Designing a minibinder against Helicobacter TsaB

The target is TsaB from an unclassified Helicobacter, a protein required to form threonylcarbamoyladenosine in tRNA. The sequence used here may be one domain of it. The site is a largely helical surface, bordered by loops, that mixes hydrophobic and polar side chains.

Target sequence: MNTQQHKCDICLISVSSPILLGIYIDNKLIKKFESIGKTSDILPQLFSEVMNEYCINRVFYANGPGNFSALKLTHIFLQTLSIINNIELFCVDSFYFTKDDFIEAYGRIHFLKENNDIKTIKLESKQNAVFKLPFVLDATRFSNSCFPLYILPATIGV

Starting binder, 90 residues: MMTLEEILEEILKLGRKKDKSKDPKEKKKIKNQIIRLFAKFMAKLMGIKDEEEYQEYEKEFVEKYGNKNITLEKIEKQAKKIWPLFKYDQ

Folding the sequences together gives this model.
Amino acid sequence: MNTQQHKCDICLISVSSPILLGIYIDNKLIKKFESIGKTSDILPQLFSEVMNEYCINRVFYANGPGNFSALKLTHIFLQTLSIINNIELFCVDSFYFTKDDFIEAYGRIHFLKENNDIKTIKLESKQNAVFKLPFVLDATRFSNSCFPLYILPATIGV
Amino acid sequence: MMTLEEILEEILKLGRKKDKSKDPKEKKKIKNQIIRLFAKFMAKLMGIKDEEEYQEYEKEFVEKYGNKNITLEKIEKQAKKIWPLFKYDQ
């Protein structure tokens, strides 16, 4: 029984592979995980491991854009977990976590963010975004109204 | 063997039945059913496949949450939020 665990906050980037999870105390990154695999396998493994050592207070995550199936599962997992463990959820779009201009959607279709608008564009070749966990967790950059950002191409070839 | 979508659908159906019932005993039975279904939902999300492990998980879940009306209200509210993700997409 872990009744006297330290409280932590989590930052989760699970919009594509690899999945990144950071553990934060006093808003500073103290430990991180980088995992390749199915979201359905990785999320429960990572959260179970964290919860063996810490009491999770808040989870900050990327709500998209990204891999559609990963976004759906991440949202369902976190919303369900928040009910069970009384965890507060905060989110921001995926572009907050990368310096790259494009995030892969499918094939040569990519997401881009311009003037706070996220849309799709077709590129000549596939571009892969590199995501990074922040060293300092700044809660003011996140929203507490979290829904997955399902951005679909408005038109392809029209 | 129920999918995540089927579990949520049943939770919502039972919630409506509970809200229309005027029998406190029936309401209590339905509340317990919803809690057990949500335990099943969470167990599937956690990748629990072993029946013995699932039974232990469900037992702990019901023991912790089975008598808390505020938890039931949260479960039903979240099921309503999550359900469209299985039926809606664009």

All structures and effects on binding here are computed, not measured, and may be mistaken. Every change is made in the binder, and each design is built on and compared with the current lead. The first lead is the starting binder, which has no reliably modelled position on the target.

Design 1 changes isoleucine 82 to alanine and leucine 85 to methionine, both in helix 4. It ranks worse. One side chain shrinks and the other becomes more flexible, but neither this design nor the lead docks convincingly, so contacts cannot explain the difference.

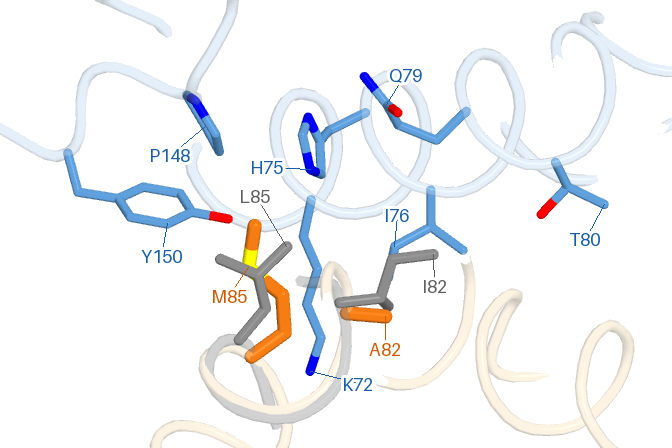
Leucine 85 to methionine and isoleucine 82 to alanine near target Lys72, His75, Ile76 and Gln79, with old side chains gray, new ones orange and target residues blue. Each close-up shows one of several predicted models, with close polar atoms joined by dashes; a bond that most other predictions lack is treated as absent in the text.

Design 2 changes glutamine 55 to isoleucine and lysine 59 to isoleucine in helix 3. Predicted binding is reduced. Added hydrophobic surface generally helps only where it meets a partner, and the placement remains too uncertain to identify one.

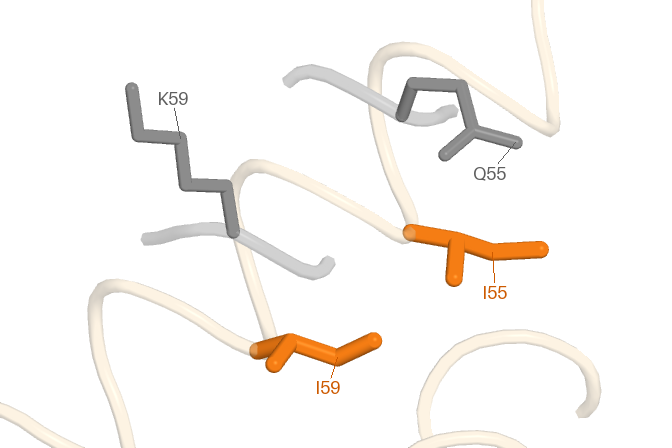
Glutamine 55 and lysine 59 to isoleucine, with the old binder laid onto the new pose and no target residue close enough to draw.

Design 3 changes methionine 42 to leucine in helix 2, with isoleucine 82 to methionine and leucine 85 to phenylalanine in helix 4. The combination is computed to be unfavorable. All three swap one hydrophobic shape for another, and again there is no dependable interface to interpret.

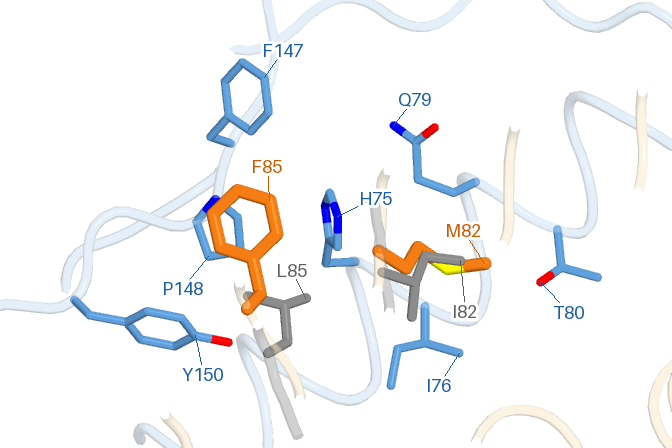
Leucine 85 to phenylalanine and isoleucine 82 to methionine near target His75, Ile76, Gln79 and Phe147.

Design 4 changes phenylalanine 38 to leucine in helix 2, tyrosine 65 to histidine in helix 3 and glutamine 78 to arginine in helix 4. Predicted binding is greatly improved, and a well-defined complex appears. Binder Leu38 rests on target Ile83, and binder His65 on target Ile84. Binder Arg78 lies along target Gln79, Ser82 and Ile83, hydrogen bonding to Gln79 and the backbone of Ile87. Arginine suits such a spot, with a long stem for packing and a tip rich in hydrogen bond donors. The three changes share the credit, and this design becomes the current lead.

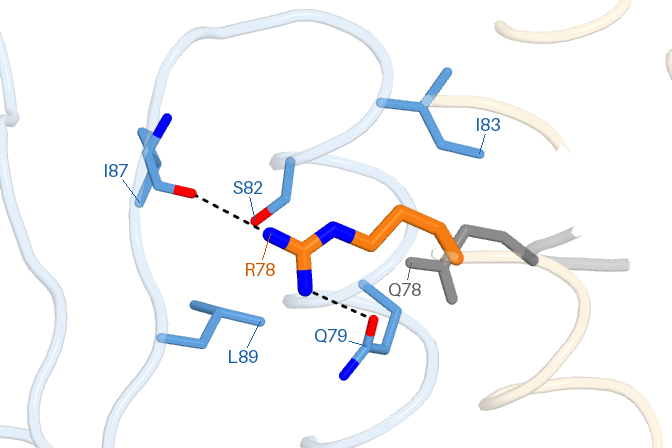
Glutamine 78 to arginine beside target Gln79, Ser82, Ile83 and Ile87.

Design 5 changes leucine 45 to valine in helix 2, phenylalanine 61 to glutamate in helix 3 and leucine 85 to arginine in helix 4. It ranks far worse, and its placement becomes uncertain. In the lead, binder Leu45 covers target Leu73, Ile76 and Phe77, while binder Phe61 touches target Ile84. Binder Leu85 sits among target His75, Ile76, Phe147, Pro148 and Tyr150. Shortening one side chain and charging two others probably undermines this hydrophobic packing.

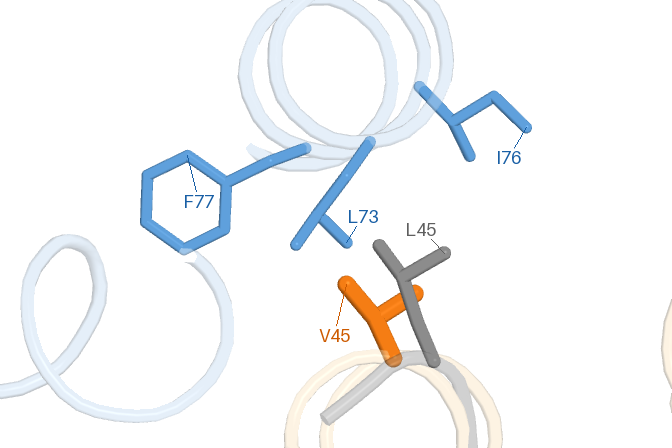
Leucine 45 to valine, laid onto the earlier pose, with target Leu73, Ile76 and Phe77.

Design 6 changes arginine 78 to glycine and isoleucine 82 to tyrosine. The pair is predicted to destabilize the complex greatly, leaving no clear docking position. Glycine gives up arginine's side-chain hydrogen bonds and tends to weaken helices. Tyrosine may also be too large where binder Ile82 fits against target Ile76 and Gln79.

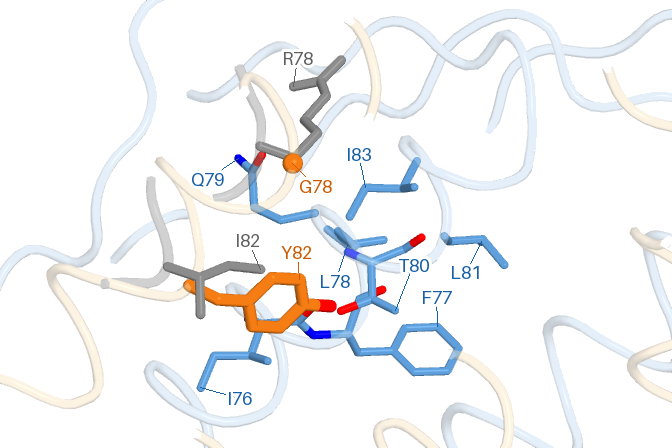
Isoleucine 82 to tyrosine and arginine 78 to glycine, laid onto the earlier pose, near target Ile76, Gln79 and Ile83.

Design 7 changes phenylalanine 41 to threonine and leucine 45 to glutamate, one turn apart in helix 2. Predicted binding is sharply reduced, and the binder has no settled position. The lead's Phe41 covers target Ile76 and Thr80, next to the patch under its Leu45. A small polar group and a negative charge are probably poor partners for this mostly nonpolar surface.

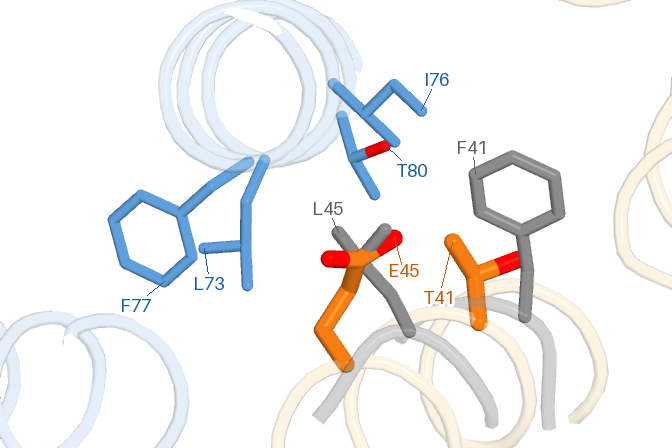
Leucine 45 to glutamate and phenylalanine 41 to threonine with target Leu73, Ile76, Phe77 and Thr80.

Design 8 changes methionine 46 to leucine in helix 2 and lysine 74 to alanine in helix 4. This is computed to be favorable. Binder Leu46 keeps methionine's contact with target Pro44 and adds Ser40. Binder Ala74 only grazes target Ile83, giving up lysine's hydrogen bonds to that residue's backbone and to Asn86. Those bonds are evidently dispensable here, perhaps because exposed polar groups are served about as well by water. Both changes pass into the current lead.

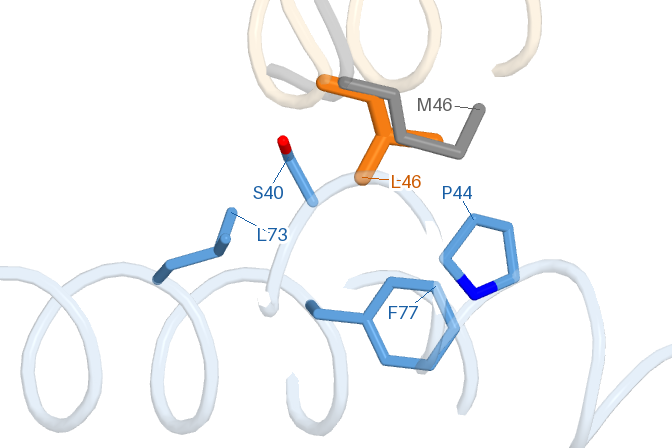
Methionine 46 to leucine with target Ser40, Pro44, Leu73 and Phe77.

Design 9 changes phenylalanine 41 to tyrosine and, in helix 3, lysine 64 to arginine. It ranks much worse. Binder Tyr41 still touches target Ile76 and Thr80. Binder Arg64 trades lysine's hydrogen bond to target Ser48 for one to Asn52, while staying against Ser48, and binder Asp89 now meets target Lys72. These contacts do not explain so large a drop, though burying tyrosine's hydroxyl could be costly.

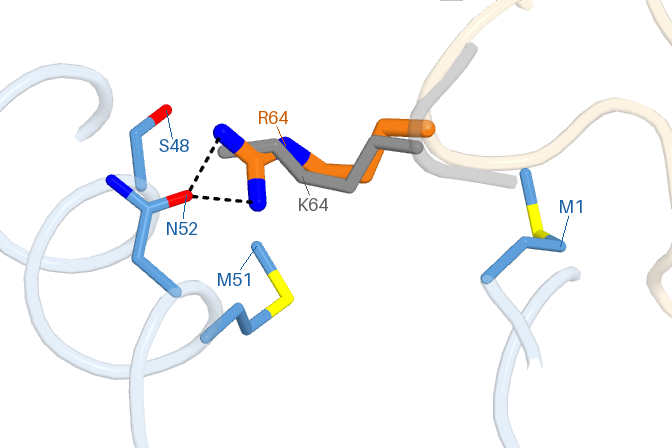
Lysine 64 to arginine near target Ser48, Met51 and Asn52.

Design 10 changes lysine 64 to glutamine and, in helix 4, tyrosine 88 to leucine. Predicted binding is essentially unchanged. Binder Gln64 loses the bond to target Ser48 and merely brushes Ser48, Met51 and Asn52. Binder Leu88 keeps target Tyr150 but loses Phe68. Neither lost contact appears essential, and the lead stays as it is.

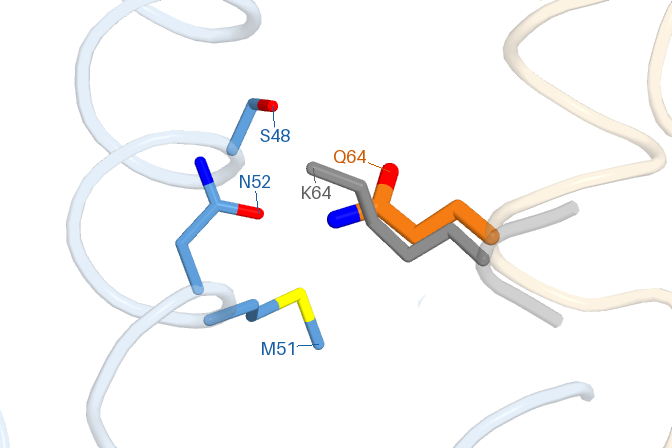
Lysine 64 to glutamine near target Ser48, Met51 and Asn52.

Design 11 changes lysine 64 to arginine and histidine 65 to phenylalanine. Together they are predicted to stabilize the complex. Binder Arg64 hydrogen bonds to both target Ser48 and Asn52 and leans on Met51. Where histidine touched only target Ile84, binder Phe65 reaches Met51, Leu81 and Ile84, a hydrophobic cluster well suited to a nonpolar ring. Binder Lys68 loses a hydrogen bond to target Asn85. This design becomes the current lead. Since it shares Arg64 with design 9, Tyr41 looks the likelier cause of that earlier drop.

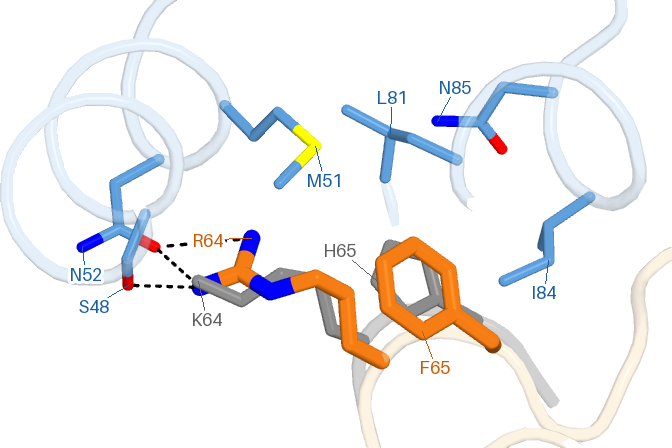
Histidine 65 to phenylalanine and lysine 64 to arginine with target Ser48, Met51, Asn52, Leu81 and Ile84.

Design 12 changes leucine 38 to phenylalanine, tyrosine 57 to phenylalanine in helix 3, and leucine 85 to tyrosine. The result is computed to be strongly unfavorable. Binder Phe38 adds target Thr80 to leucine's Ile83 and Ile84, and position 57 makes no lasting contact either way. Binder Tyr85 gains target Tyr150 but loses Phe147, as does the neighboring binder Pro84. Binder Lys68 shifts from target Ile84 to Asn85, and binder Ile70 meets that Ile84. The larger rings may disturb the fit, although no single change can be blamed.

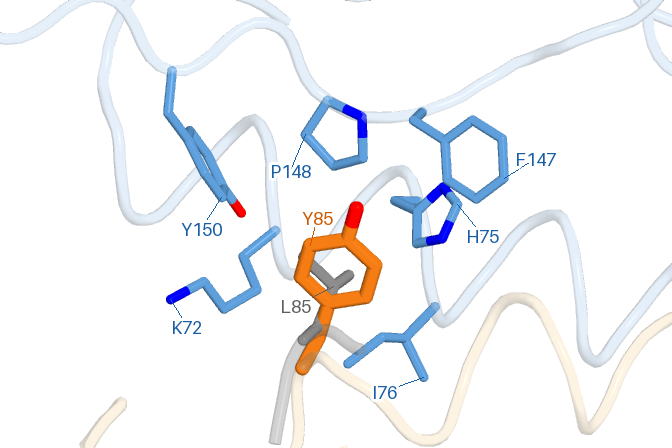
Leucine 85 to tyrosine among target Lys72, His75, Ile76, Phe147, Pro148 and Tyr150.

Design 13 changes methionine 42 to aspartate, arginine 64 to alanine and, in a loop, asparagine 69 to aspartate. Predicted binding is greatly reduced, and the binder shifts on the target. Binder Met42 covered target Phe77 and Thr80, whereas Asp42 meets Ile76, an unpromising partner for a charge. Binder Ala64 cannot make arginine's hydrogen bonds, and position 69 stays out of steady contact. As binder Leu46 moves onto target Lys72, Leu73 and Ile76, binder Leu38 loses target Ile83 and Ile84, and binder Phe41 loses target Ile76. The disruption thus spreads beyond the changed residues.

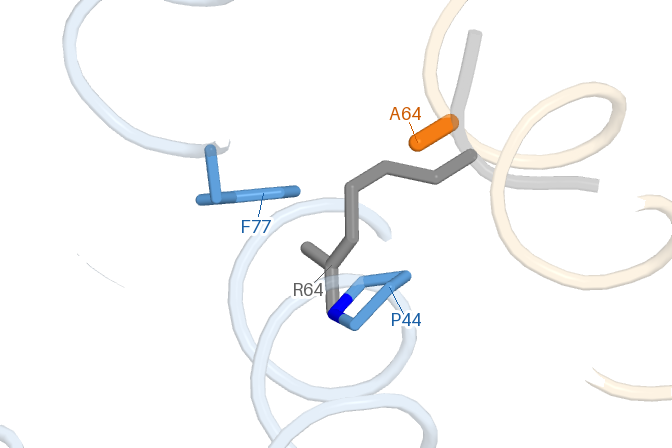
Arginine 64 to alanine near target Pro44 and Phe77, with the old binder laid onto the new pose.

Design 14 changes arginine 78 to serine and leucine 85 to tyrosine. It ranks worse. Binder Ser78 still hydrogen bonds to target Gln79 but no longer reaches Ser82 or the Ile87 backbone. Binder Tyr85 retains target His75 and Pro148 while losing Lys72, Ile76 and Phe147. Binder Pro84 also leaves target Phe147, as in design 12, suggesting that tyrosine fits this corner less well than leucine.

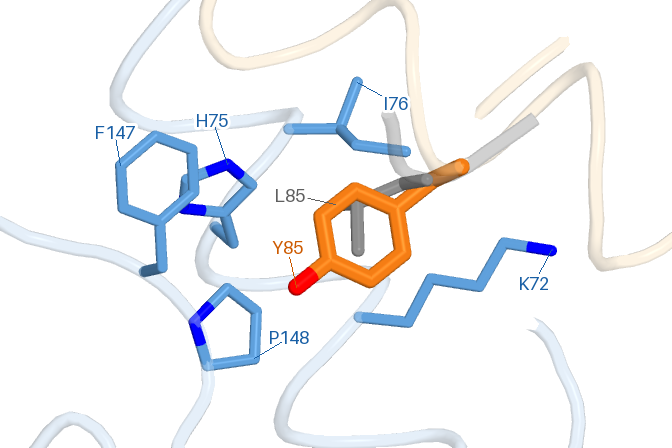
Leucine 85 to tyrosine with target Lys72, His75, Ile76, Phe147 and Pro148.

Design 15 changes leucine 38 to phenylalanine and leucine 46 to phenylalanine. The pair is predicted to destabilize the complex. Both rings touch more of the target, binder Phe38 adding Thr80 and binder Phe46 adding Leu73 and Phe77. Binder residues 68 and 70 rearrange as in design 12, and binder Met42 gains target Leu81, but binder Arg78 loses its bond to the backbone of target Ile87. Extra bulk may move the binder slightly out of register; more contact need not mean a better fit.

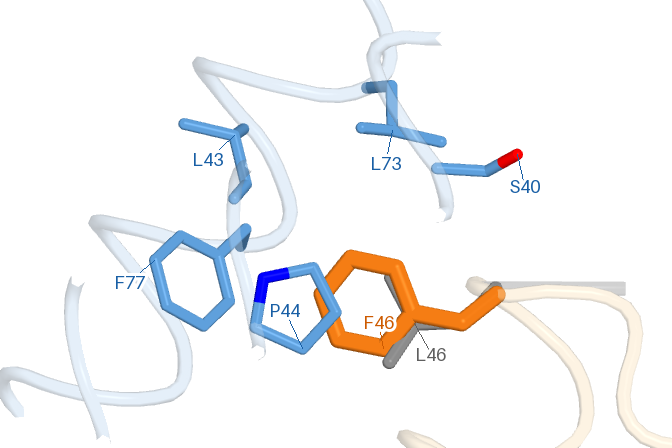
Leucine 46 to phenylalanine with target Ser40, Pro44, Leu73 and Phe77.

Design 16 changes lysine 81 to leucine and tyrosine 88 to glutamine in helix 4. Predicted binding stays about the same, so the lead is retained. Binder residue 81 hydrogen bonds to target His75 through its own backbone, and leucine preserves both that bond and the packing against target Gln79. Binder Gln88 trades a faint touch on target Phe68 for contact with Tyr150, which binder Leu85 also gains.

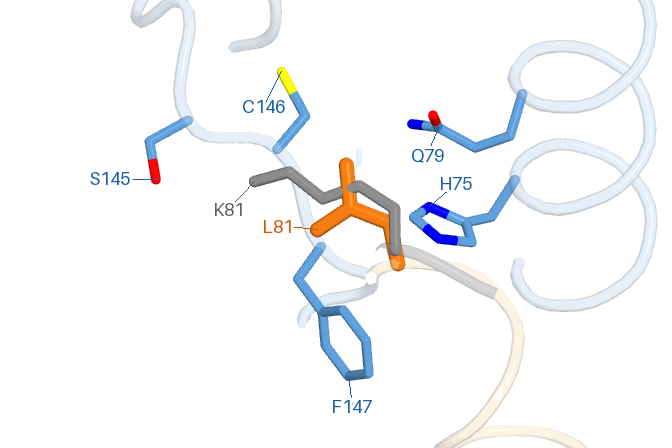
Lysine 81 to leucine near target His75, Gln79 and Phe147.

Design 17 changes leucine 38 to tyrosine, phenylalanine 65 to leucine and alanine 74 to valine. It ranks far worse and cannot be placed reliably. Tyrosine brings bulk and a hydroxyl to the spot facing target Ile83 and Ile84, while leucine may underfill the cluster around target Met51 and Leu81. Valine, at a position that scarcely meets the target, favors helices less than alanine does. Any of these could contribute.

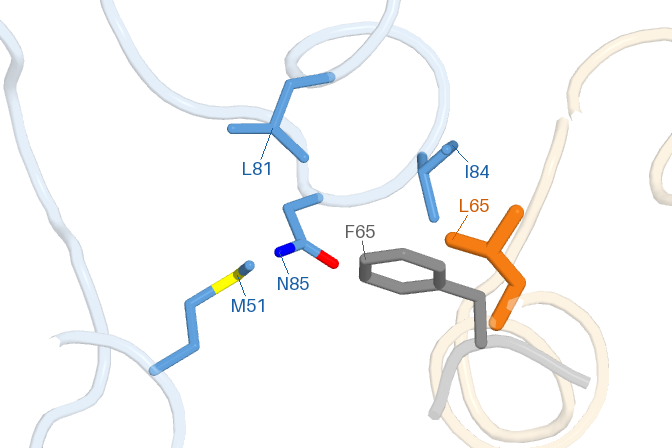
Phenylalanine 65 to leucine, laid onto the earlier pose, with target Met51, Leu81, Ile84 and Asn85.

Design 18 changes leucine 45 to phenylalanine and arginine 64 to tyrosine. This is computed to be highly unfavorable, with no trustworthy docking position. A ring may crowd target Leu73, Ile76 and Phe77, and tyrosine is unlikely to reproduce arginine's bonds to both target Ser48 and Asn52. Smaller, charged and larger residues at binder position 45 all accompany large losses, though always alongside other changes.

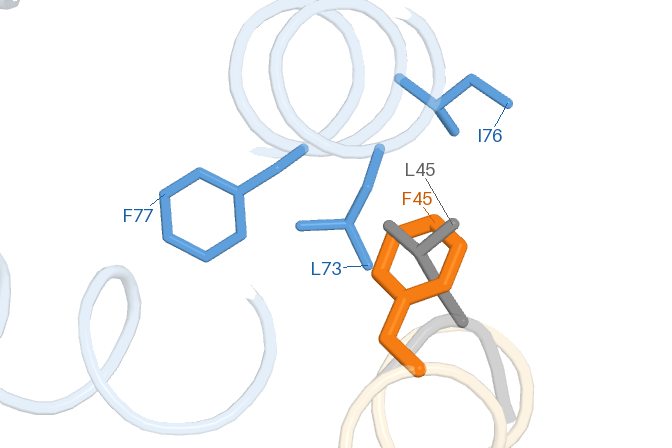
Leucine 45 to phenylalanine, laid onto the earlier pose, with target Leu73, Ile76 and Phe77.

The best overall is design 11, which ranks far better than the start and has a confidently modelled interface. It carries Leu38, Leu46, Arg64, Phe65, Ala74 and Arg78 as its changes.

Final binder: MMTLEEILEEILKLGRKKDKSKDPKEKKKIKNQIIRLLAKFMAKLLGIKDEEEYQEYEKEFVERFGNKNITLEAIEKRAKKIWPLFKYDQ

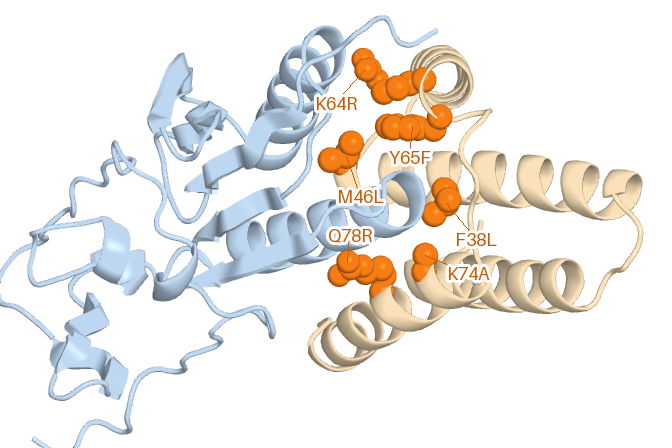
The whole final complex, with the target pale blue, the binder pale orange and side chains that differ from the start as orange spheres.

The predictions favor a closely fitted hydrophobic face over target Leu73, Ile76, Phe77, Thr80, Ile83 and Ile84. The binder supplies it with Leu38, Phe41, Met42, Leu45, Phe61 and Ile82, extended by Leu46 at target Ser40 and Pro44. They also favor a nonpolar ring at binder position 65, against target Met51, Leu81 and Ile84, and leucine at binder position 85, between target His75, Ile76, Phe147 and Pro148.

Around this core, the favored design uses long hydrogen bond donors: binder Arg78 for target Gln79 and the Ile87 backbone, and binder Arg64 for target Ser48 and Asn52. Binder Asp89 adds a salt bridge to target Lys72, while binder positions 74, 81 and 88 appear more tolerant. Because every design combines changes, these preferences are inferences. The predictions argue against charged or polar groups in the hydrophobic face, against shortening Arg78, and against aromatic rings in place of the binder's leucines at 38, 45, 46 and 85.